# Minibinder substitutions against a Chitinibacteraceae zinc-finger protein

The target was a transcription factor zinc-finger domain-containing protein from Chitinibacteraceae, or possibly one domain of it.

Target sequence: MYCLSCNTETRRESLEPGLMAEQCPTCQGTWLALEDYRRWLTQVPQQVAGDEAANTELVEETSPRALRCPDCEQLLRKYRVAGHLKFRLDQCGACRKVWLDGEEWPALRAQGLTHSLLHILSDRGQREVRETESRERLDATWRARLGDADYAEAQRVRAWLAGHPQRALLLAYLQATDSVLG

Starting binder sequence: GDFLSEELRYILKSMFDLVKDFLESGGKIDPKKLKEFYRQYADLMDAVEDYDPDLYDYIYYDIMNDYDLSDPKEFYRFLKIGYDYLYDLLFNQ

All structures and outcomes described here came from computational prediction, and none was measured in an experiment.

1. Together, the binder substitutions K35R, Y67K and L69F reduced predicted binding. In the starting design, K35 on helix 2 formed a salt bridge with target E73, while loop residues Y67 and L69 only grazed target R77 and Q74, respectively. The mutant could not be placed reliably on the target, and no single substitution could be blamed. The starting design remained the parent sequence.

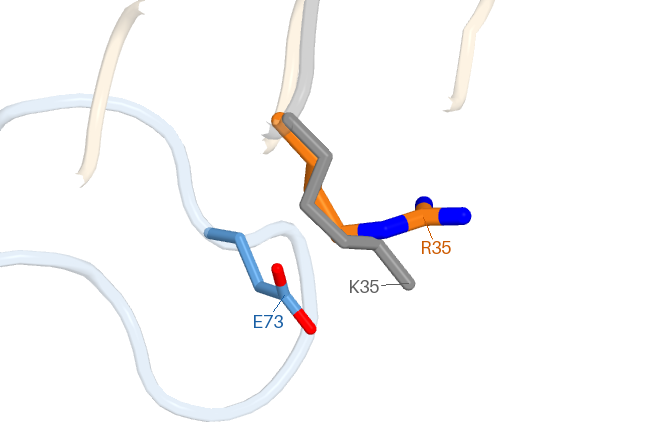
K35R overlaid on the parent's pose, with the old side chain in gray, the new one in orange and target E73 in blue. The close-ups each come from a single predicted structure, whose polar contacts are dashed; only those that persist from model to model count as bonds in the text.

2. K35R alone also gave a poorer predicted binder. Arginine preserved the positive charge that had paired with target E73, yet the binding mode became uncertain. Charge was evidently not enough, perhaps because the broader guanidinium group fitted less well than the lysine amine. K35 was retained.

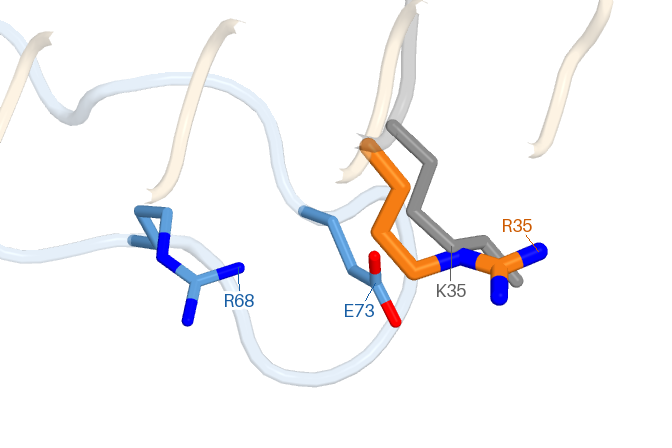
K35R on the binder, shown with target R68 and E73.

3. Predicted binding was improved by D46N, Y60F and M64N in combination. On helix 2, N46 kept the aspartate's contact with target R65 and its hydrogen bond to the target A66 backbone, and added packing against A66. On helix 3, Y60 had lain against target A66, R77 and K78 and bonded to the L76 backbone, while M64 had rested on target L75; neither replacement made a consistent contact. Elsewhere, binder D66 gained a salt bridge with target R130, and binder Y61 and N65 lost some hydrogen bonding. The benefit may have come from this wider rearrangement and could not be assigned to one substitution. All three entered the parent sequence.

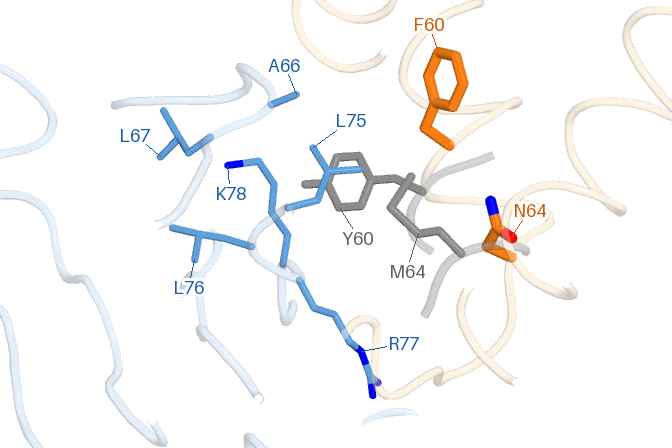
Y60F and M64N, shown with target A66, L67 and L75 through K78.

4. Y38H gave much higher predicted affinity. Both rings sat against target Q74, but the histidine also formed a hydrogen bond from helix 2 to the backbone of target L75. The smaller ring probably placed a polar atom where the backbone could use it. The gain came despite the loss of the salt bridge from binder K35 to target E73 and of packing by binder Y41 and F75 against target L75. H38 was carried forward.

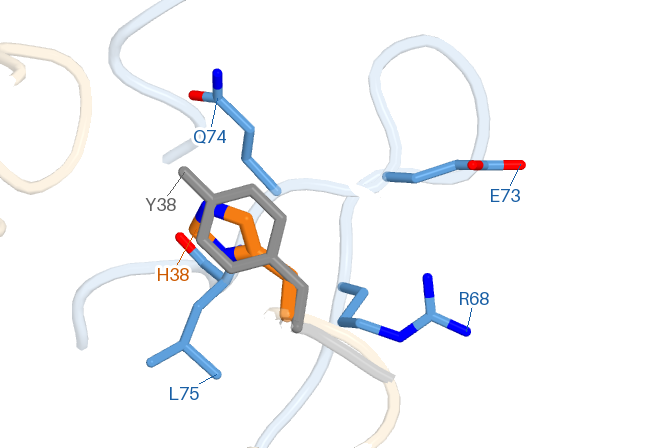
Y38H beside target R68, E73, Q74 and L75.

5. With H38I, predicted binding was much weaker. The histidine had engaged target Q74 and the L75 backbone, whereas the mutant had no well-defined position on the target. An isoleucine side chain is branched and cannot form hydrogen bonds, so the result supported a preference for a compact polar ring here. The parent sequence kept H38.

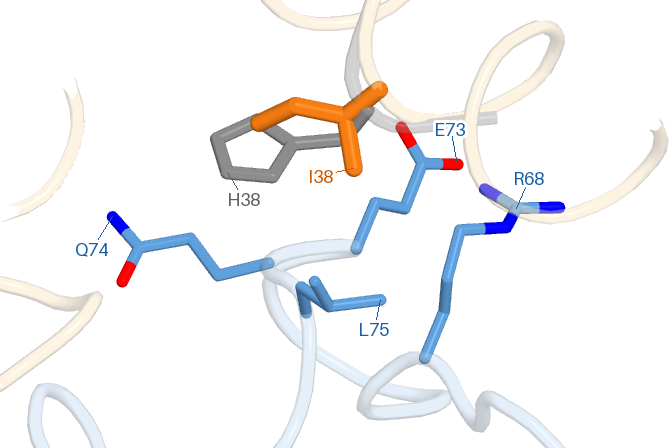
H38I beside target R68, E73, Q74 and L75.

6. R39D greatly reduced predicted binding and was not kept. Binder R39, on helix 2, had lain against target R68, and no dependable complex was obtained with aspartate. An acid might look the natural partner for an arginine, but two arginines can stack despite their like charges, and the short aspartate may have been unable to supply that surface.

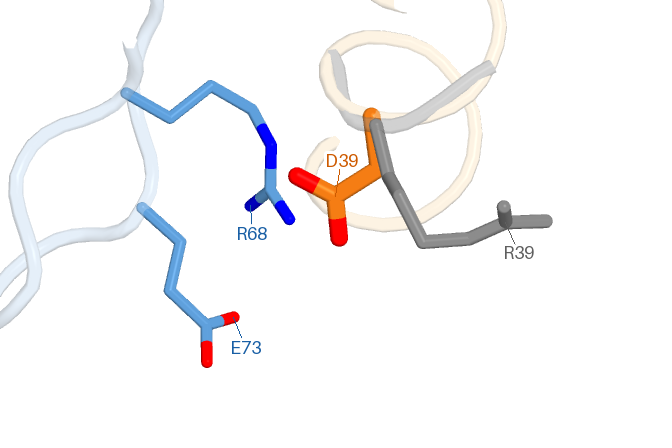
R39D overlaid on the parent's pose, with target R68 and E73.

7. The Y56L mutant was a much poorer predicted binder. On helix 3, Y56 had rested against target P64 and hydrogen-bonded to the backbone of P64 and A66; leucine only brushed P64. Packing around target L75 also shifted. The tyrosine probably anchored this target loop through a reach and a hydroxyl group that leucine lacked, and it stayed in the parent sequence.

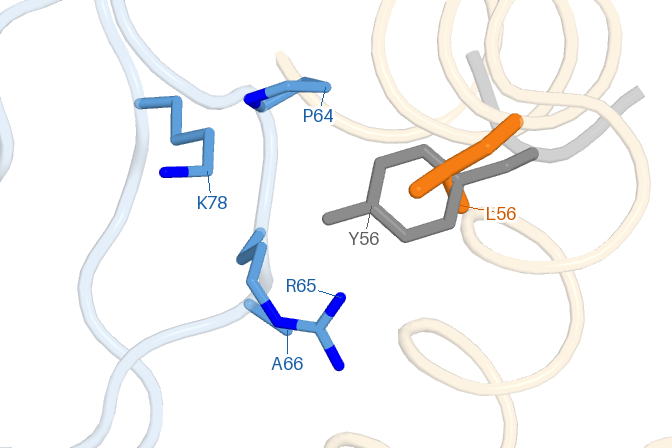
Y56L with target P64, R65, A66 and K78.

8. Predicted affinity was much lower with R39Q. Glutamine maintained contact with target R68 and even added a hydrogen bond to it, so the local contacts did not explain the result. Farther away, binder M45 lost contact with target L75 and binder L69 with target R77, although other contacts formed. R39 was retained, having outperformed both an acidic and a neutral replacement.

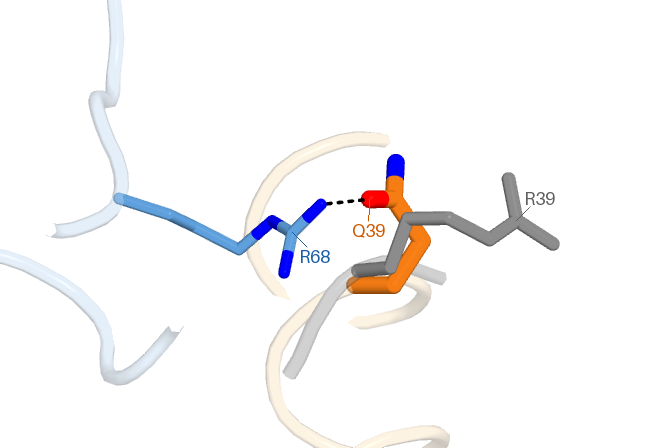
R39Q next to target R68.

9. Combining N46S, Y67W and D68Y made predicted binding much weaker. In the parent sequence, N46 hydrogen-bonded to the target A66 backbone, the backbone of Y67 bonded to target R77, and D68 lay at the fringe of target R77 and G93. The mutant's placement was unreliable. Either the shorter side chain on helix 2 or the added bulk in the loop could have been responsible, and none of the substitutions was kept.

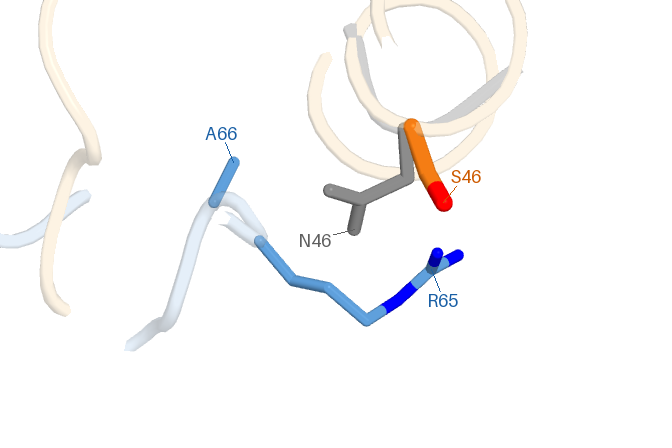
N46S overlaid on the parent's pose, with target R65 and A66.

10. A42E sharply lowered predicted affinity. The alanine on helix 2 had touched target R68; glutamate formed a salt bridge with that residue and also reached target A66 and L67. These apparently favorable contacts did not account for the loss. One possibility was that stripping water from a carboxylate in a tight space cost more than the salt bridge returned. A42 was retained.

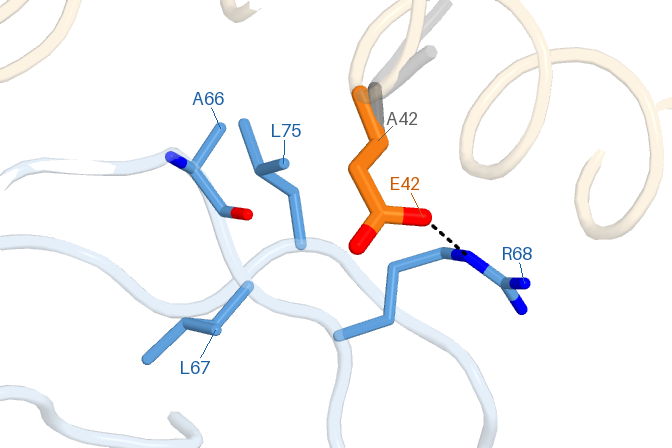
A42E among target A66, L67, R68 and L75.

11. D66V left predicted binding essentially unchanged. The salt bridge from the end of helix 3 to target R130 disappeared, and valine made only glancing contact with target R77. Binder F60 gained packing against target A66 and K78, while binder M45 and D62 lost contacts. Either the salt bridge contributed little or the new packing offset its loss. The parent sequence kept D66.

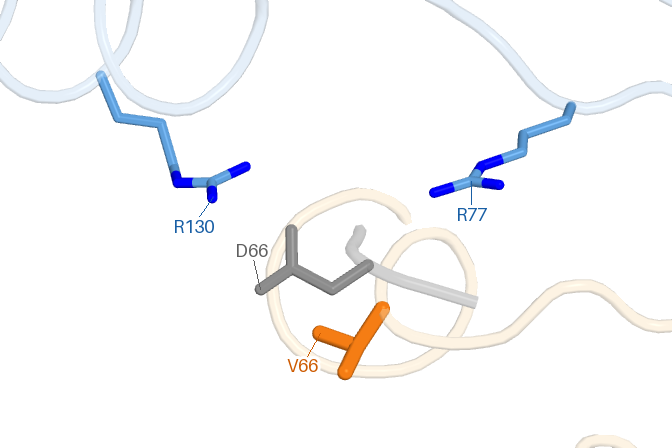
D66V with target R77 and R130.

12. The mutant carrying Y56F, Y61S and L69Q had greatly reduced predicted binding. F56 still touched target P64 but lacked the hydroxyl to bond with the P64 and A66 backbone. S61 lost the tyrosine's contact with target K78, and Q69 exchanged packing against target L75 and R77 for a hydrogen bond to the L75 backbone. The missing hydroxyl at position 56 was a plausible contributor, given Y56L, but its effect was not isolated. The mutant was discarded.

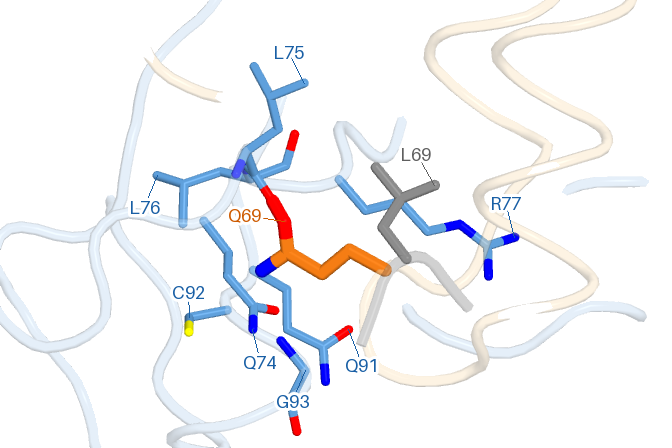
L69Q with target Q74 through R77 and Q91 through G93.

13. E49Y produced a better predicted binder. The glutamate on helix 2 had touched target P64 and formed a salt bridge with target R65; tyrosine lay against both. Aromatic rings pack well against proline and arginine, which may have been worth more here than the charge pair. Binder A42 also gained contact with target L75, and binder Y61 shifted from target K78 to R80, while binder D57 lost its salt bridge with target R88. Y49 joined the parent sequence.

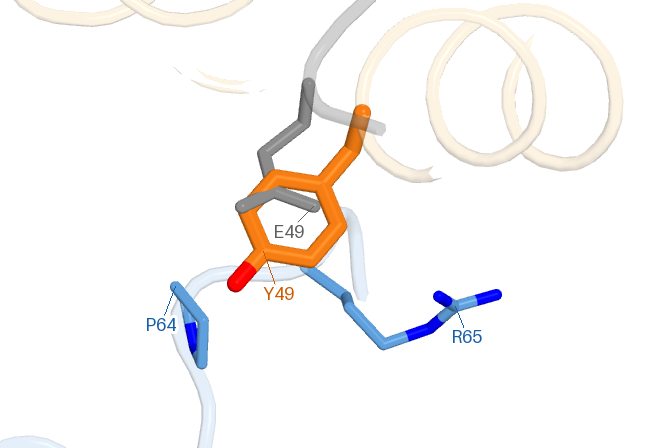
E49Y next to target P64 and R65.

14. K35R, Y49K and N65Q together gave much lower predicted affinity, and no trustworthy arrangement of the complex emerged. K35 had been only marginally in contact, whereas Y49 had covered target P64 and R65. N65, on helix 3, had hydrogen-bonded with target R77, Q126, R130 and the K78 backbone. Lysine near target R65 may have been repelled, and the longer glutamine may have disturbed that network, although K35R had already been unfavorable alone. None was carried forward.

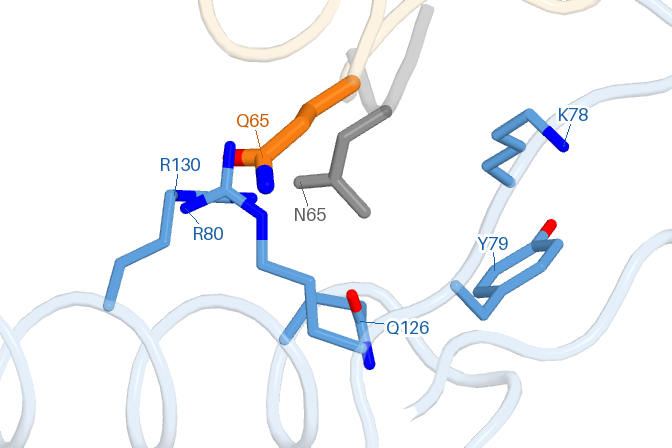
N65Q overlaid on the parent's pose, with target K78, Y79, R80, Q126 and R130.

15. Predicted binding was far weaker with D50E, Y56W and S70R. Previously, D50 had paired with target R65, Y56 had bonded to the backbone of target P64 and A66, and loop residue S70 had nestled against target G93 and A94, bonding to the A94 backbone. The mutant's contacts were too uncertain to interpret. Each replacement was larger, so crowding was plausible but could not be traced to one site. The parent sequence stayed as it was.

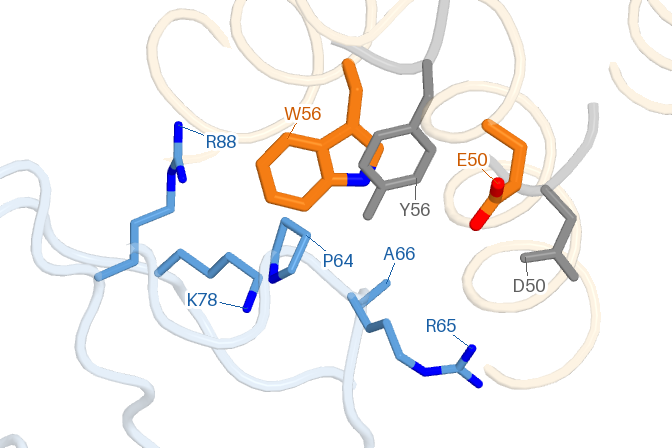
Y56W and D50E with target P64, R65, A66, K78 and R88.

16. D50N made the design a much poorer predicted binder. The salt bridge from helix 2 to target R65 became a hydrogen bond. Among other shifts, binder A42 lost contact with target L75 and binder Y61 with target R80. Because asparagine is nearly the same size as aspartate, the negative charge was probably what mattered. D50 was retained.

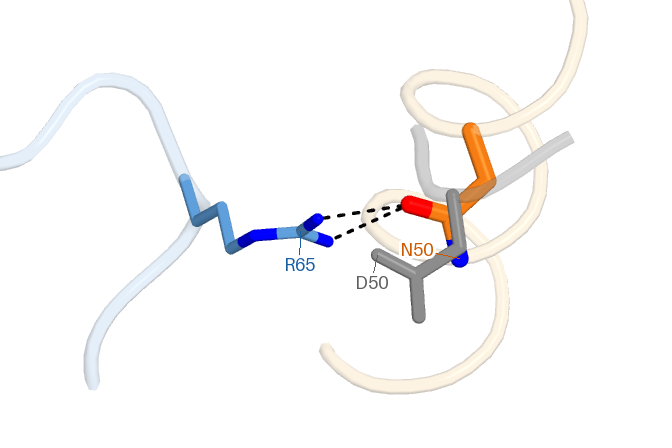
D50N next to target R65.

17. With D54L, predicted binding was about the same. Neither side chain at this helix 3 position made a persistent contact with the target, which probably explained why such different chemistry was tolerated. Binder S70 lost its hydrogen bond to the target A94 backbone without evident cost. The substitution was not adopted.

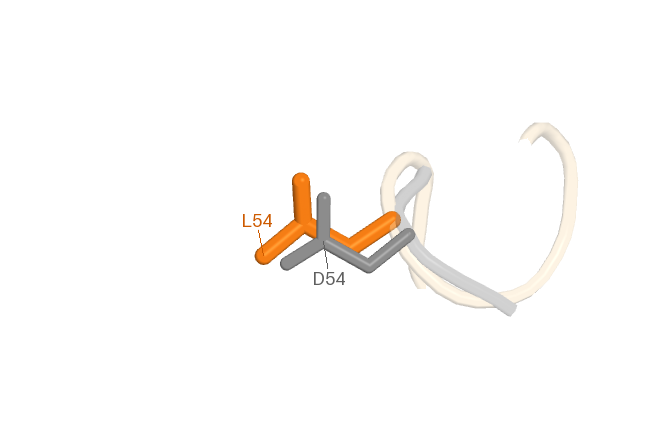
D54L on the binder, with no target residue near enough to be drawn.

The best design overall was mutant 13, which carried Y38H, D46N, E49Y, Y60F and M64N. Its predicted binding was much stronger than that of the starting design, and its interface was modelled with confidence.

Final binder sequence: GDFLSEELRYILKSMFDLVKDFLESGGKIDPKKLKEFHRQYADLMNAVYDYDPDLYDYIFYDINNDYDLSDPKEFYRFLKIGYDYLYDLLFNQ

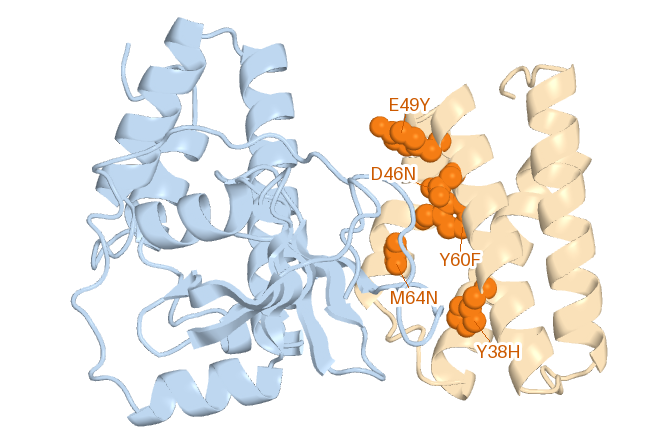
The final complex, with the target in pale blue, the binder in pale orange and the side chains that differ from the start as orange spheres.

The predictions favored a binder whose helix 2 fitted closely against the target loops spanning P64 to L75. On that helix, the preferred residues were a hydrogen-bonding histidine at 38, arginine at 39 and a small alanine at 42 against target R68, and an aromatic ring at 49 and aspartate at 50 against target R65. On helix 3, tyrosine was favored at 56 for its bonds to the target backbone. Binder N46, F60 and N64 were supported only as a group. Binder Y61, N65, L69 and S70 extended the interface, but were replaced only in combination, so their individual importance remained uncertain. Binder positions 54 and 66 each tolerated a hydrophobic replacement.

The predictions disfavored aliphatic replacements at binder positions 38 and 56, arginine at 35 and loss of charge at 50. They also argued against adding acids simply because the target surface was rich in arginine: acids at 39 and 42 greatly reduced predicted binding, whereas exchanging the acid at 49 for tyrosine improved it.